Client: The target is a SarA/Rot family transcriptional regulator from Staphylococcus: MNHTEKKIISELKKRHNLKLNDILFLHHLKTTDSRRISLHKVKQSIDFSLMEIHKSLTALTENGIIGKERSTEDERKVFITITDEQEEKMTEVLENFKILIKDTIQS

The starting nanobody, numbered sequentially, is: QVQLQESGGGLVQAGGSLRLSCAASGSIFSRNFMGWYRQAPGKQRELVAVIIGRITYLADSVKGRFTISRDNAKNTVYLQMDSLRPEDTAVYYCNARIIRGGYAEYWGQGTQVTVSS

Modelled complex:
């Protein structure tokens, strides 16, 4: 049995300390084309459970790939923030994932 | 248990278009790896396209001409093939690879695409 996809998941963890869901979450953020993204809107638009969103938000924040901030007026309002440097890192991670797919599935 | 059924193959003139469909029966996790492979007579099977979530990969030989997409509500993956060439003549196979809870791989029966010059 070919375990190519298990190899991709293993390499994501080794190279980026990320899981597949974290890559899919990051891709979703990239497609919004915004540097300040309402977490509430993400919860309404992404095909993730609340637990999956929490796990990926935490992993991506701890890796420094994204930031988050709470509104000073209403701390229940959380925004995902993306600096220029973080945008470059997001792009690099997503491109490395595509290369990993190419190298692993074609072999 | 999953079964995959390809459709949409046929005979087309060079420069034409075809849209292949891969309907899945049974439960498909929307974040599984889905893809298209092709095999011409006497040649090794080769990867054409992969989709995982909304992230896509296309082989260099078809990049710019083919598009992979999915409709989760219909449990269906599509391969839009434009600007077809005689070299695209092959049996096209749909593939699903499910990793959650253990590895499983499923293949369709294949659909013939023939591109005449």
């Amino acid at each position: 049995m070919n375990h190519t996809e298990k190899k991709i998941i293993s390499e994501l963890k080794k190279r980026h300390n990320l899981k597949l869901n974290d890559i899919l979450f990051l891709h979703h953020l990239k497609t919004t084309d915004s540097r300040r993204i309402s977490l509430h809107k993400v919860k309404q638009s992404i095909d993730f459970s609340l637990m999956e969103i929490h796990k990926s938000l935490t992993a991506l924040t701890e890796n420094g790939i994204i930031g988050k901030e709470r509104s000073t007026e209403d701390e229940r309002k959380v925004f995902i923030t993306i600096t220029d440097e973080q945008e470059e890192k997001m792009t690099e991670v997503l491109e490395n994932f595509k290369i990993l797919i190419k190298d692993t599935i074609q072999s | 248990q999953v079964q995959l059924q390809e459709s949409g193959g046929g005979l087309v003139q060079a420069g034409g278009s075809l849209r292949l469909s891969c309907a899945a029966s049974g439960s498909i996790f929307s974040r599984n790896f889905m893809g298209w492979y092709r095999q011409a007579p006497g040649k090794q099977r080769e990867l054409v396209a992969v989709i995982i979530g909304r992230i896509t990969y296309l082989a260099d030989s078809v990049k710019g001409r083919f598009t992979i997409s999915r409709d989760n509500a219909k449990n269906t993956v599509y391969l839009q093939m434009d600007s077809l060439r005689p070299e695209d003549t092959a049996v096209y196979y749909c593939n699903a690879r499910i990793i959650r809870g253990g590895y499983a791989e499923y293949w369709g029966q294949g659909t013939q695409v023939t591109v005449s010059s």

Consultant: Nothing here is measured; every structure and every effect on binding is a model's prediction.

Client: The first candidate is F33Y. The binder's F33, in CDR1, rests against target E5 and I8. Before I order it, is it predicted to hurt binding?

Consultant: Yes, severely, and no reliable pose emerges. The added hydroxyl may be crowded or buried without a partner. The starting design remains the baseline.

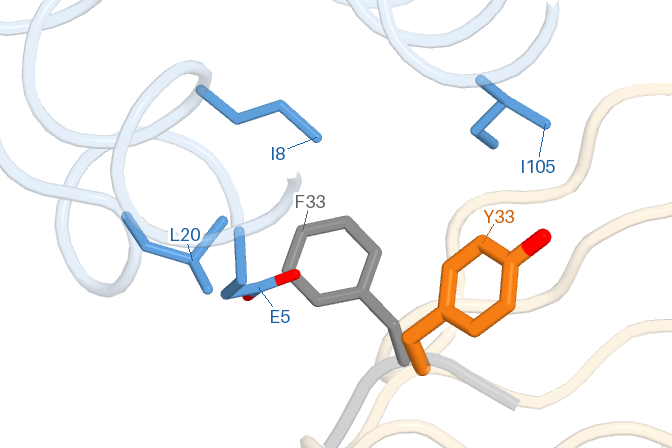
F33Y near target E5, I8, L20 and I105, with the old side chain gray, the new one orange and target residues blue. Each close-up shows one of several predicted models, with close polar atoms joined by dashes; the description keeps to bonds found in a majority of the models.

Client: Next is I99V+R100H+Y103F, in CDR3. I99 touches target E5 and I9, R100 has no stable contact, and Y103 lies along M1, N2 and H3, hydrogen-bonding to N2's backbone and E5. Should I expect binding to stay intact or change?

Consultant: Expect a change for the better, making this the baseline. V99 keeps E5, H100 stays free, and F103 shifts onto target E5, K6 and I9. That helix may suit a nonpolar ring, though no edit is tested alone.

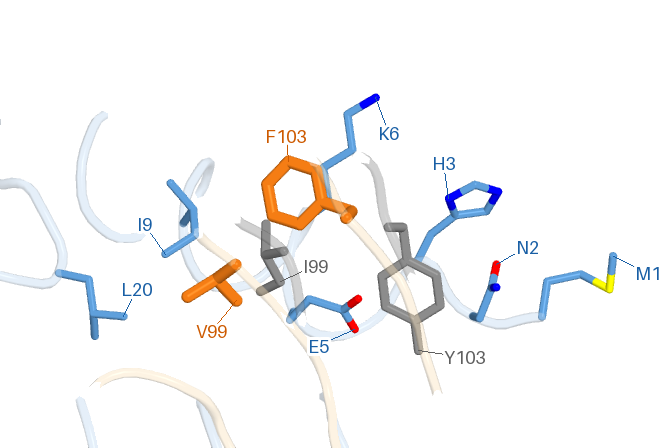
Y103F and I99V near target M1, N2, H3, E5, K6 and I9.

Client: In Y57E+R97F, CDR2's Y57 starts against target I101 and K102, and CDR3's R97 forms a salt bridge with target E5. Does the pair compromise predicted binding?

Consultant: Yes, so the baseline stands. E57 touches target K98 and I101, while F97 meets E5 and K6 with no charge to offer. Losing the salt bridge or the tyrosine's broad face could each be responsible.

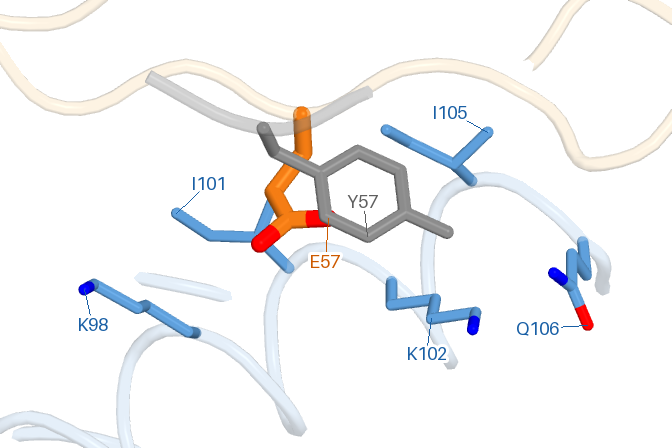
Y57E near target K98, I101 and K102.

Client: Now I52P+R97S+I98T. CDR2's I52 contacts target L20 and F97, R97 pairs with E5, and the binder's I98 only grazes E5. Predicted gain, loss or no change?

Consultant: A large loss. P52 keeps only target F97, and S97 and T98 hardly reach the target. Hydrophobic contact and a salt bridge go together, so I can't divide the blame.

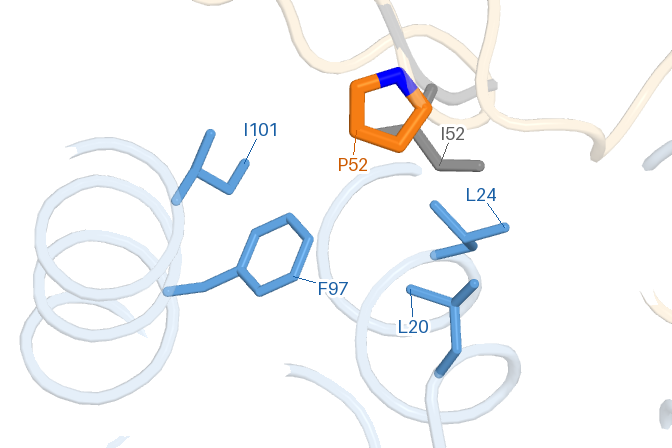
I52P near target L20, L24 and F97.

Client: For N32D+G53Y, CDR1's N32 has no lasting contact and CDR2's G53 just brushes target L24. Would the model have it binding weaker than the baseline, or stronger?

Consultant: Stronger, most likely, and it becomes the baseline. Y53 sits against target L24, the binder's I52 regains L24, and framework Y37 hydrogen-bonds to target I105's backbone. D32 stays free. The ring plausibly fills space glycine leaves empty, although D32 could contribute indirectly.

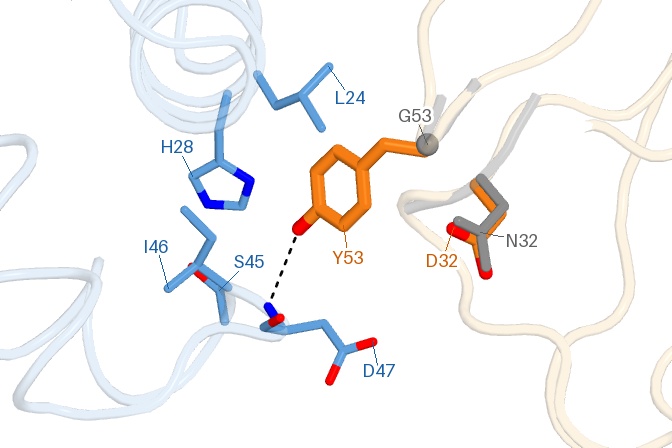
G53Y and N32D, with target L24, I46 and D47.

Client: Before T56I goes on the order sheet, does it hurt predicted binding? This CDR2 threonine only skims target K98.

Consultant: No, it's essentially neutral, and T56 stays. Isoleucine also just skims K98, so its extra hydrophobic surface probably goes unused.

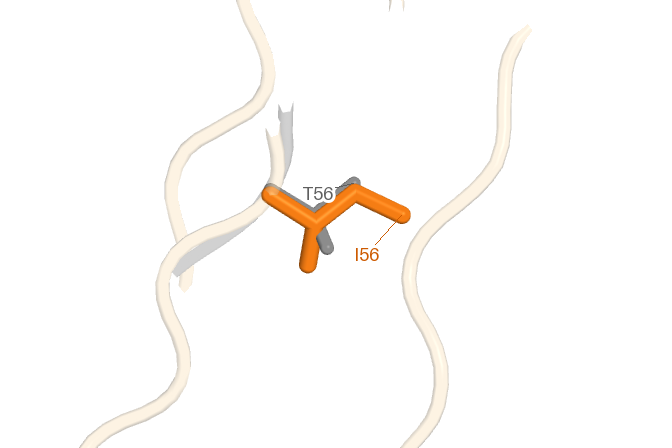
T56I, with no target residue near enough to draw.

Client: Should I expect R54E to leave binding intact or change it? R54, in CDR2, makes glancing contact with target H27, H28 and S45.

Consultant: The prediction changes for the better, giving a new baseline. E54 touches and hydrogen-bonds to target H28, and the binder's Y53 reaches target I46. Either the new bond or removing a long, positive side chain could explain it.

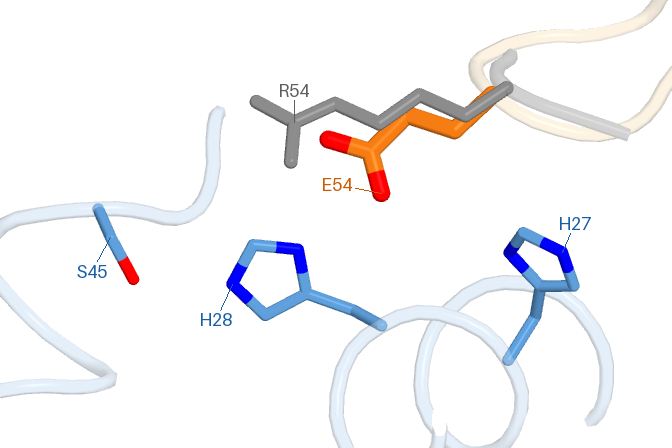
R54E near target H27, H28 and S45.

Client: E54G then removes the side chain bonded to target H28. Does that compromise modelled binding?

Consultant: No, it matches the baseline, which keeps E54. G54 loses H28 and only brushes target H27. The bond therefore looks dispensable, and the earlier gain may owe more to removing arginine.

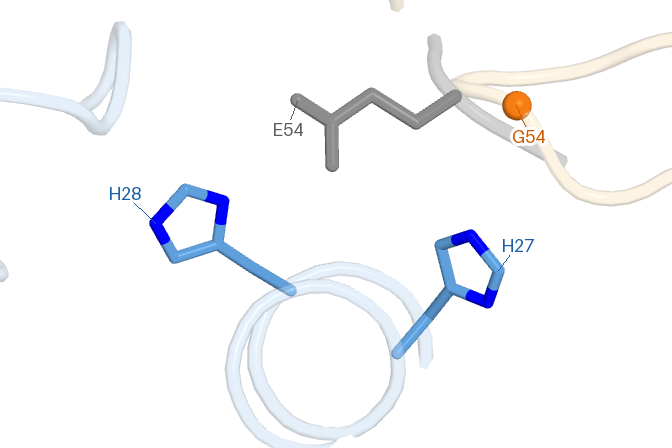
E54G near target H27 and H28.

Client: CDR1's F29 has no consistent target contact. Gain, loss or no change predicted from F29S?

Consultant: No change, and F29 stays. Serine makes no contact either, so the position probably contributes little to the interface.

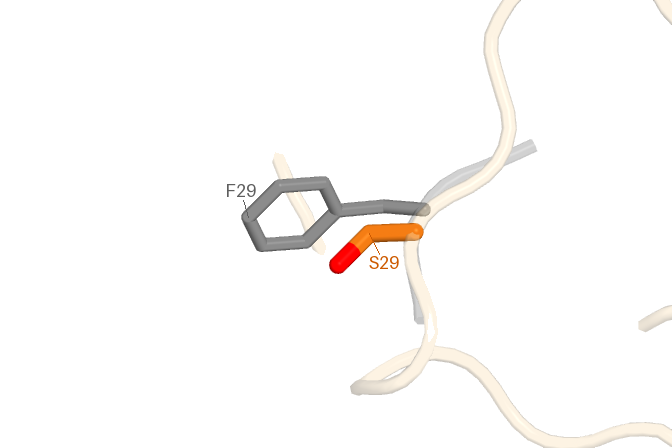
F29S, with no target residue within drawing range.

Client: With V50P+F103Y, CDR2's V50 starts against target I101 and I105, and F103 against E5, K6 and I9. Is the prediction weaker or stronger?

Consultant: Weaker, most likely. P50 loses target I105, while Y103 keeps all three neighbours. That points toward proline, which could also distort the binder's strand, but the hydroxyl isn't cleared.

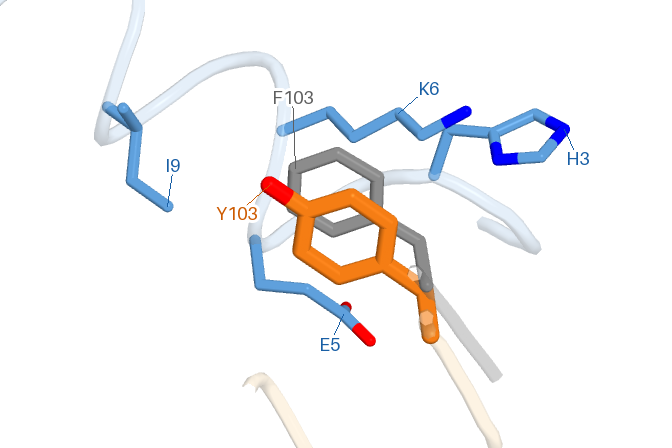
F103Y near target E5, K6 and I9.

Client: Before I order R97Y alone, which replaces the arginine paired with target E5, does the model say it hurts?

Consultant: Yes, binding is predicted to suffer greatly. Y97 touches target E5 and K6 but forms no salt bridge, and the binder's E105 now lies near E5, like charge against like. This isolates position 97 and suggests its positive charge matters.

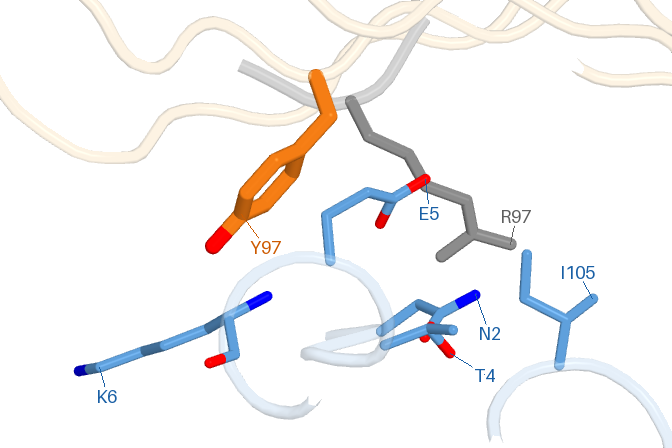
R97Y near target T4, E5 and K6.

Client: Consider E54G+Y57R+R97I. E54 bonds to target H28, Y57 covers I101 and K102, and R97 pairs with E5. Should I expect intact binding or a change?

Consultant: A large predicted change for the worse. G54 lets go of target H28, R57 keeps its neighbours and hydrogen-bonds to K98's backbone, and I97 merely touches E5. E54G alone is neutral, so I suspect the lost salt bridge, perhaps compounded by arginine beside two target lysines.

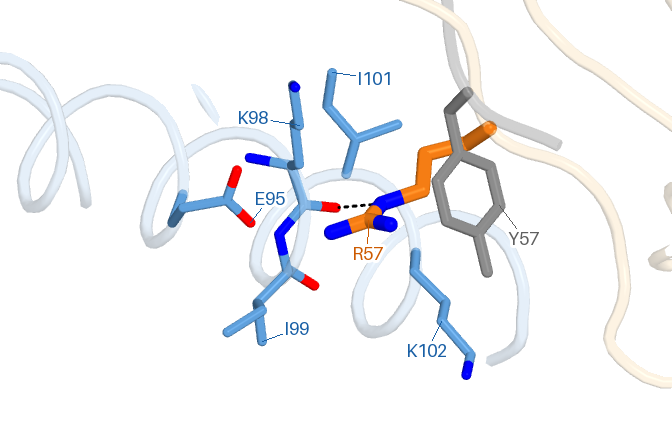
Y57R near target K98, I101 and K102.

Client: Next is Y53W+I55M, in CDR2. Y53 contacts target L24, I46, D47 and F48 and hydrogen-bonds to D47's backbone; I55 contacts L24, H27 and F97. Does this compromise predicted binding?

Consultant: Yes, heavily. W53 retains only target L24, and M55 touches F97 and K98, leaving L24 and H27. The larger ring and longer chain may not fit these neighbouring sites together.

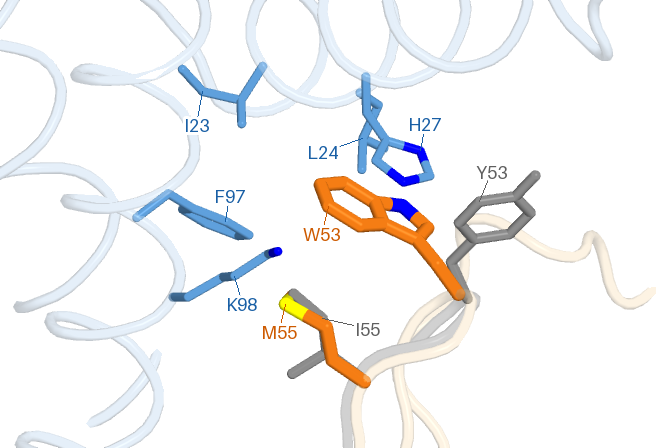
Y53W and I55M near target L24, H27, F97 and K98, with the old binder laid onto the new pose.

Client: And Y53W alone, replacing that tyrosine between target L24 and the I46–F48 loop: predicted gain, loss or no change?

Consultant: A loss, though a smaller one. W53 keeps target L24, I46 and F48 but loses D47, and the salt bridge from binder D60 to target K102 disappears. Tryptophan may be too bulky, and I55M apparently deepens the damage alongside it.

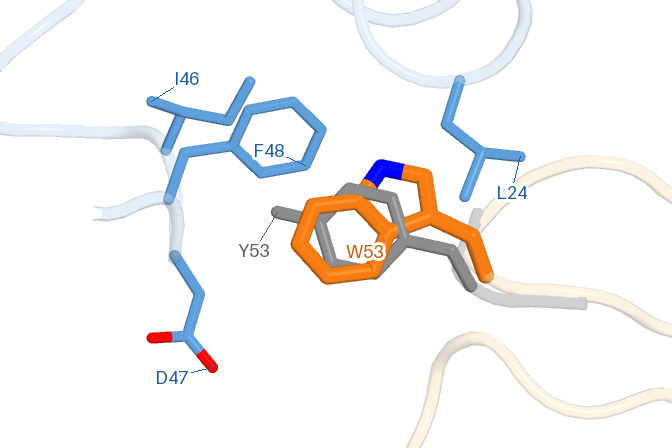
Y53W among target L24, I46, D47 and F48.

Client: Y53F removes just the hydroxyl from the tyrosine bonded to target D47. Would modelled binding be weaker or stronger?

Consultant: Probably neither, so Y53 stays. F53 keeps all four neighbours without the hydrogen bond, suggesting that the ring's size and fit matter most.

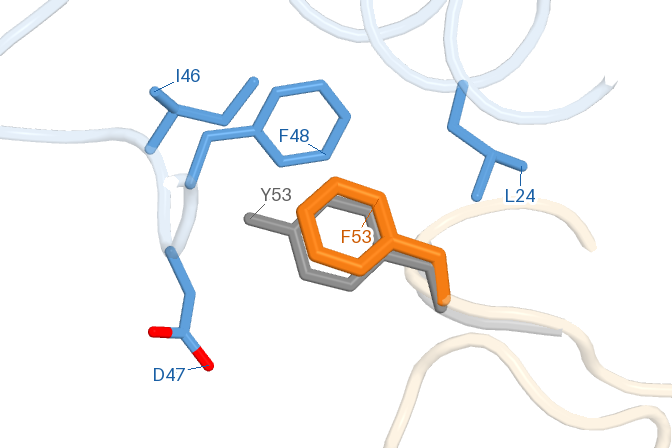
Y53F among target L24, I46, D47 and F48.

Client: Before I order R31L+I52N+E105Q, is it predicted to hurt? CDR1's R31 touches target L24 and F48, hydrogen-bonds to D47's backbone and forms a salt bridge with E52. The binder's I52 contacts L20, L24 and F97, and its E105, in CDR3, has no stable contact.

Consultant: Yes, badly, and the model finds no dependable pose. Removing a charged anchor and putting a polar group into a hydrophobic patch are both plausible causes, but neither is isolated.

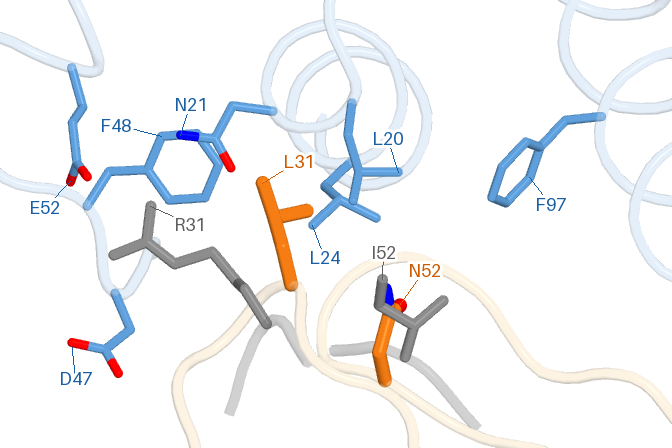
R31L and I52N near target L20, L24, D47, F48, E52 and F97, with the variant laid onto the earlier design's pose.

Client: Which design comes out best overall?

Consultant: The one carrying N32D+G53Y+R54E+I99V+R100H+Y103F. It has a confidently modelled interface and is predicted to bind far better than the start: QVQLQESGGGLVQAGGSLRLSCAASGSIFSRDFMGWYRQAPGKQRELVAVIIYEITYLADSVKGRFTISRDNAKNTVYLQMDSLRPEDTAVYYCNARIVHGGFAEYWGQGTQVTVSS

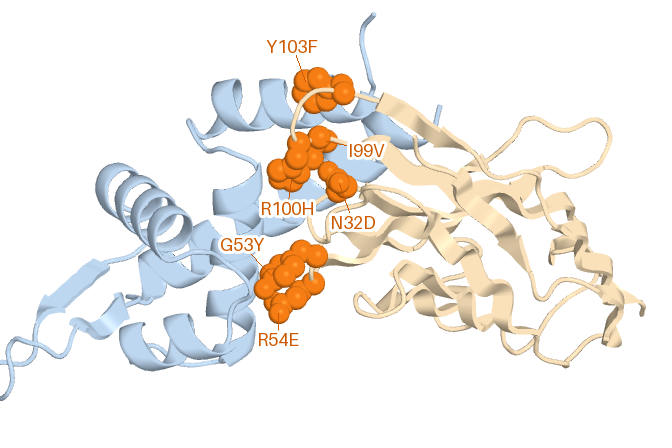
The final complex, with the target pale blue, the binder pale orange and side chains differing from the start as orange spheres.

Client: What does this target want from a binder?

Consultant: The predictions favor close-fitting hydrophobic side chains flanked by charge pairs. The binder's F33, V50, I52, I55 and Y57 cover a largely nonpolar surface including target L20, L24, F97, I101 and I105. Binder position 53 suits tyrosine or phenylalanine against target L24 and the I46–F48 loop, while V99 and F103 lie against the helix bearing target E5 and I9.

They also favor keeping the binder's R97 opposite target E5. Its R31 and D60 pair with target E52 and K102, though neither is tested alone. Binder positions 29 and 56 tolerate the substitutions tried, and 54 does better with glutamate or glycine than arginine.

Avoid tyrosine at binder position 33, tryptophan at 53 and uncharged replacements at 97. Be wary of proline at 50 or 52, asparagine at 52, methionine at 55 and charges at 57, although their predicted losses all come in combination with other edits.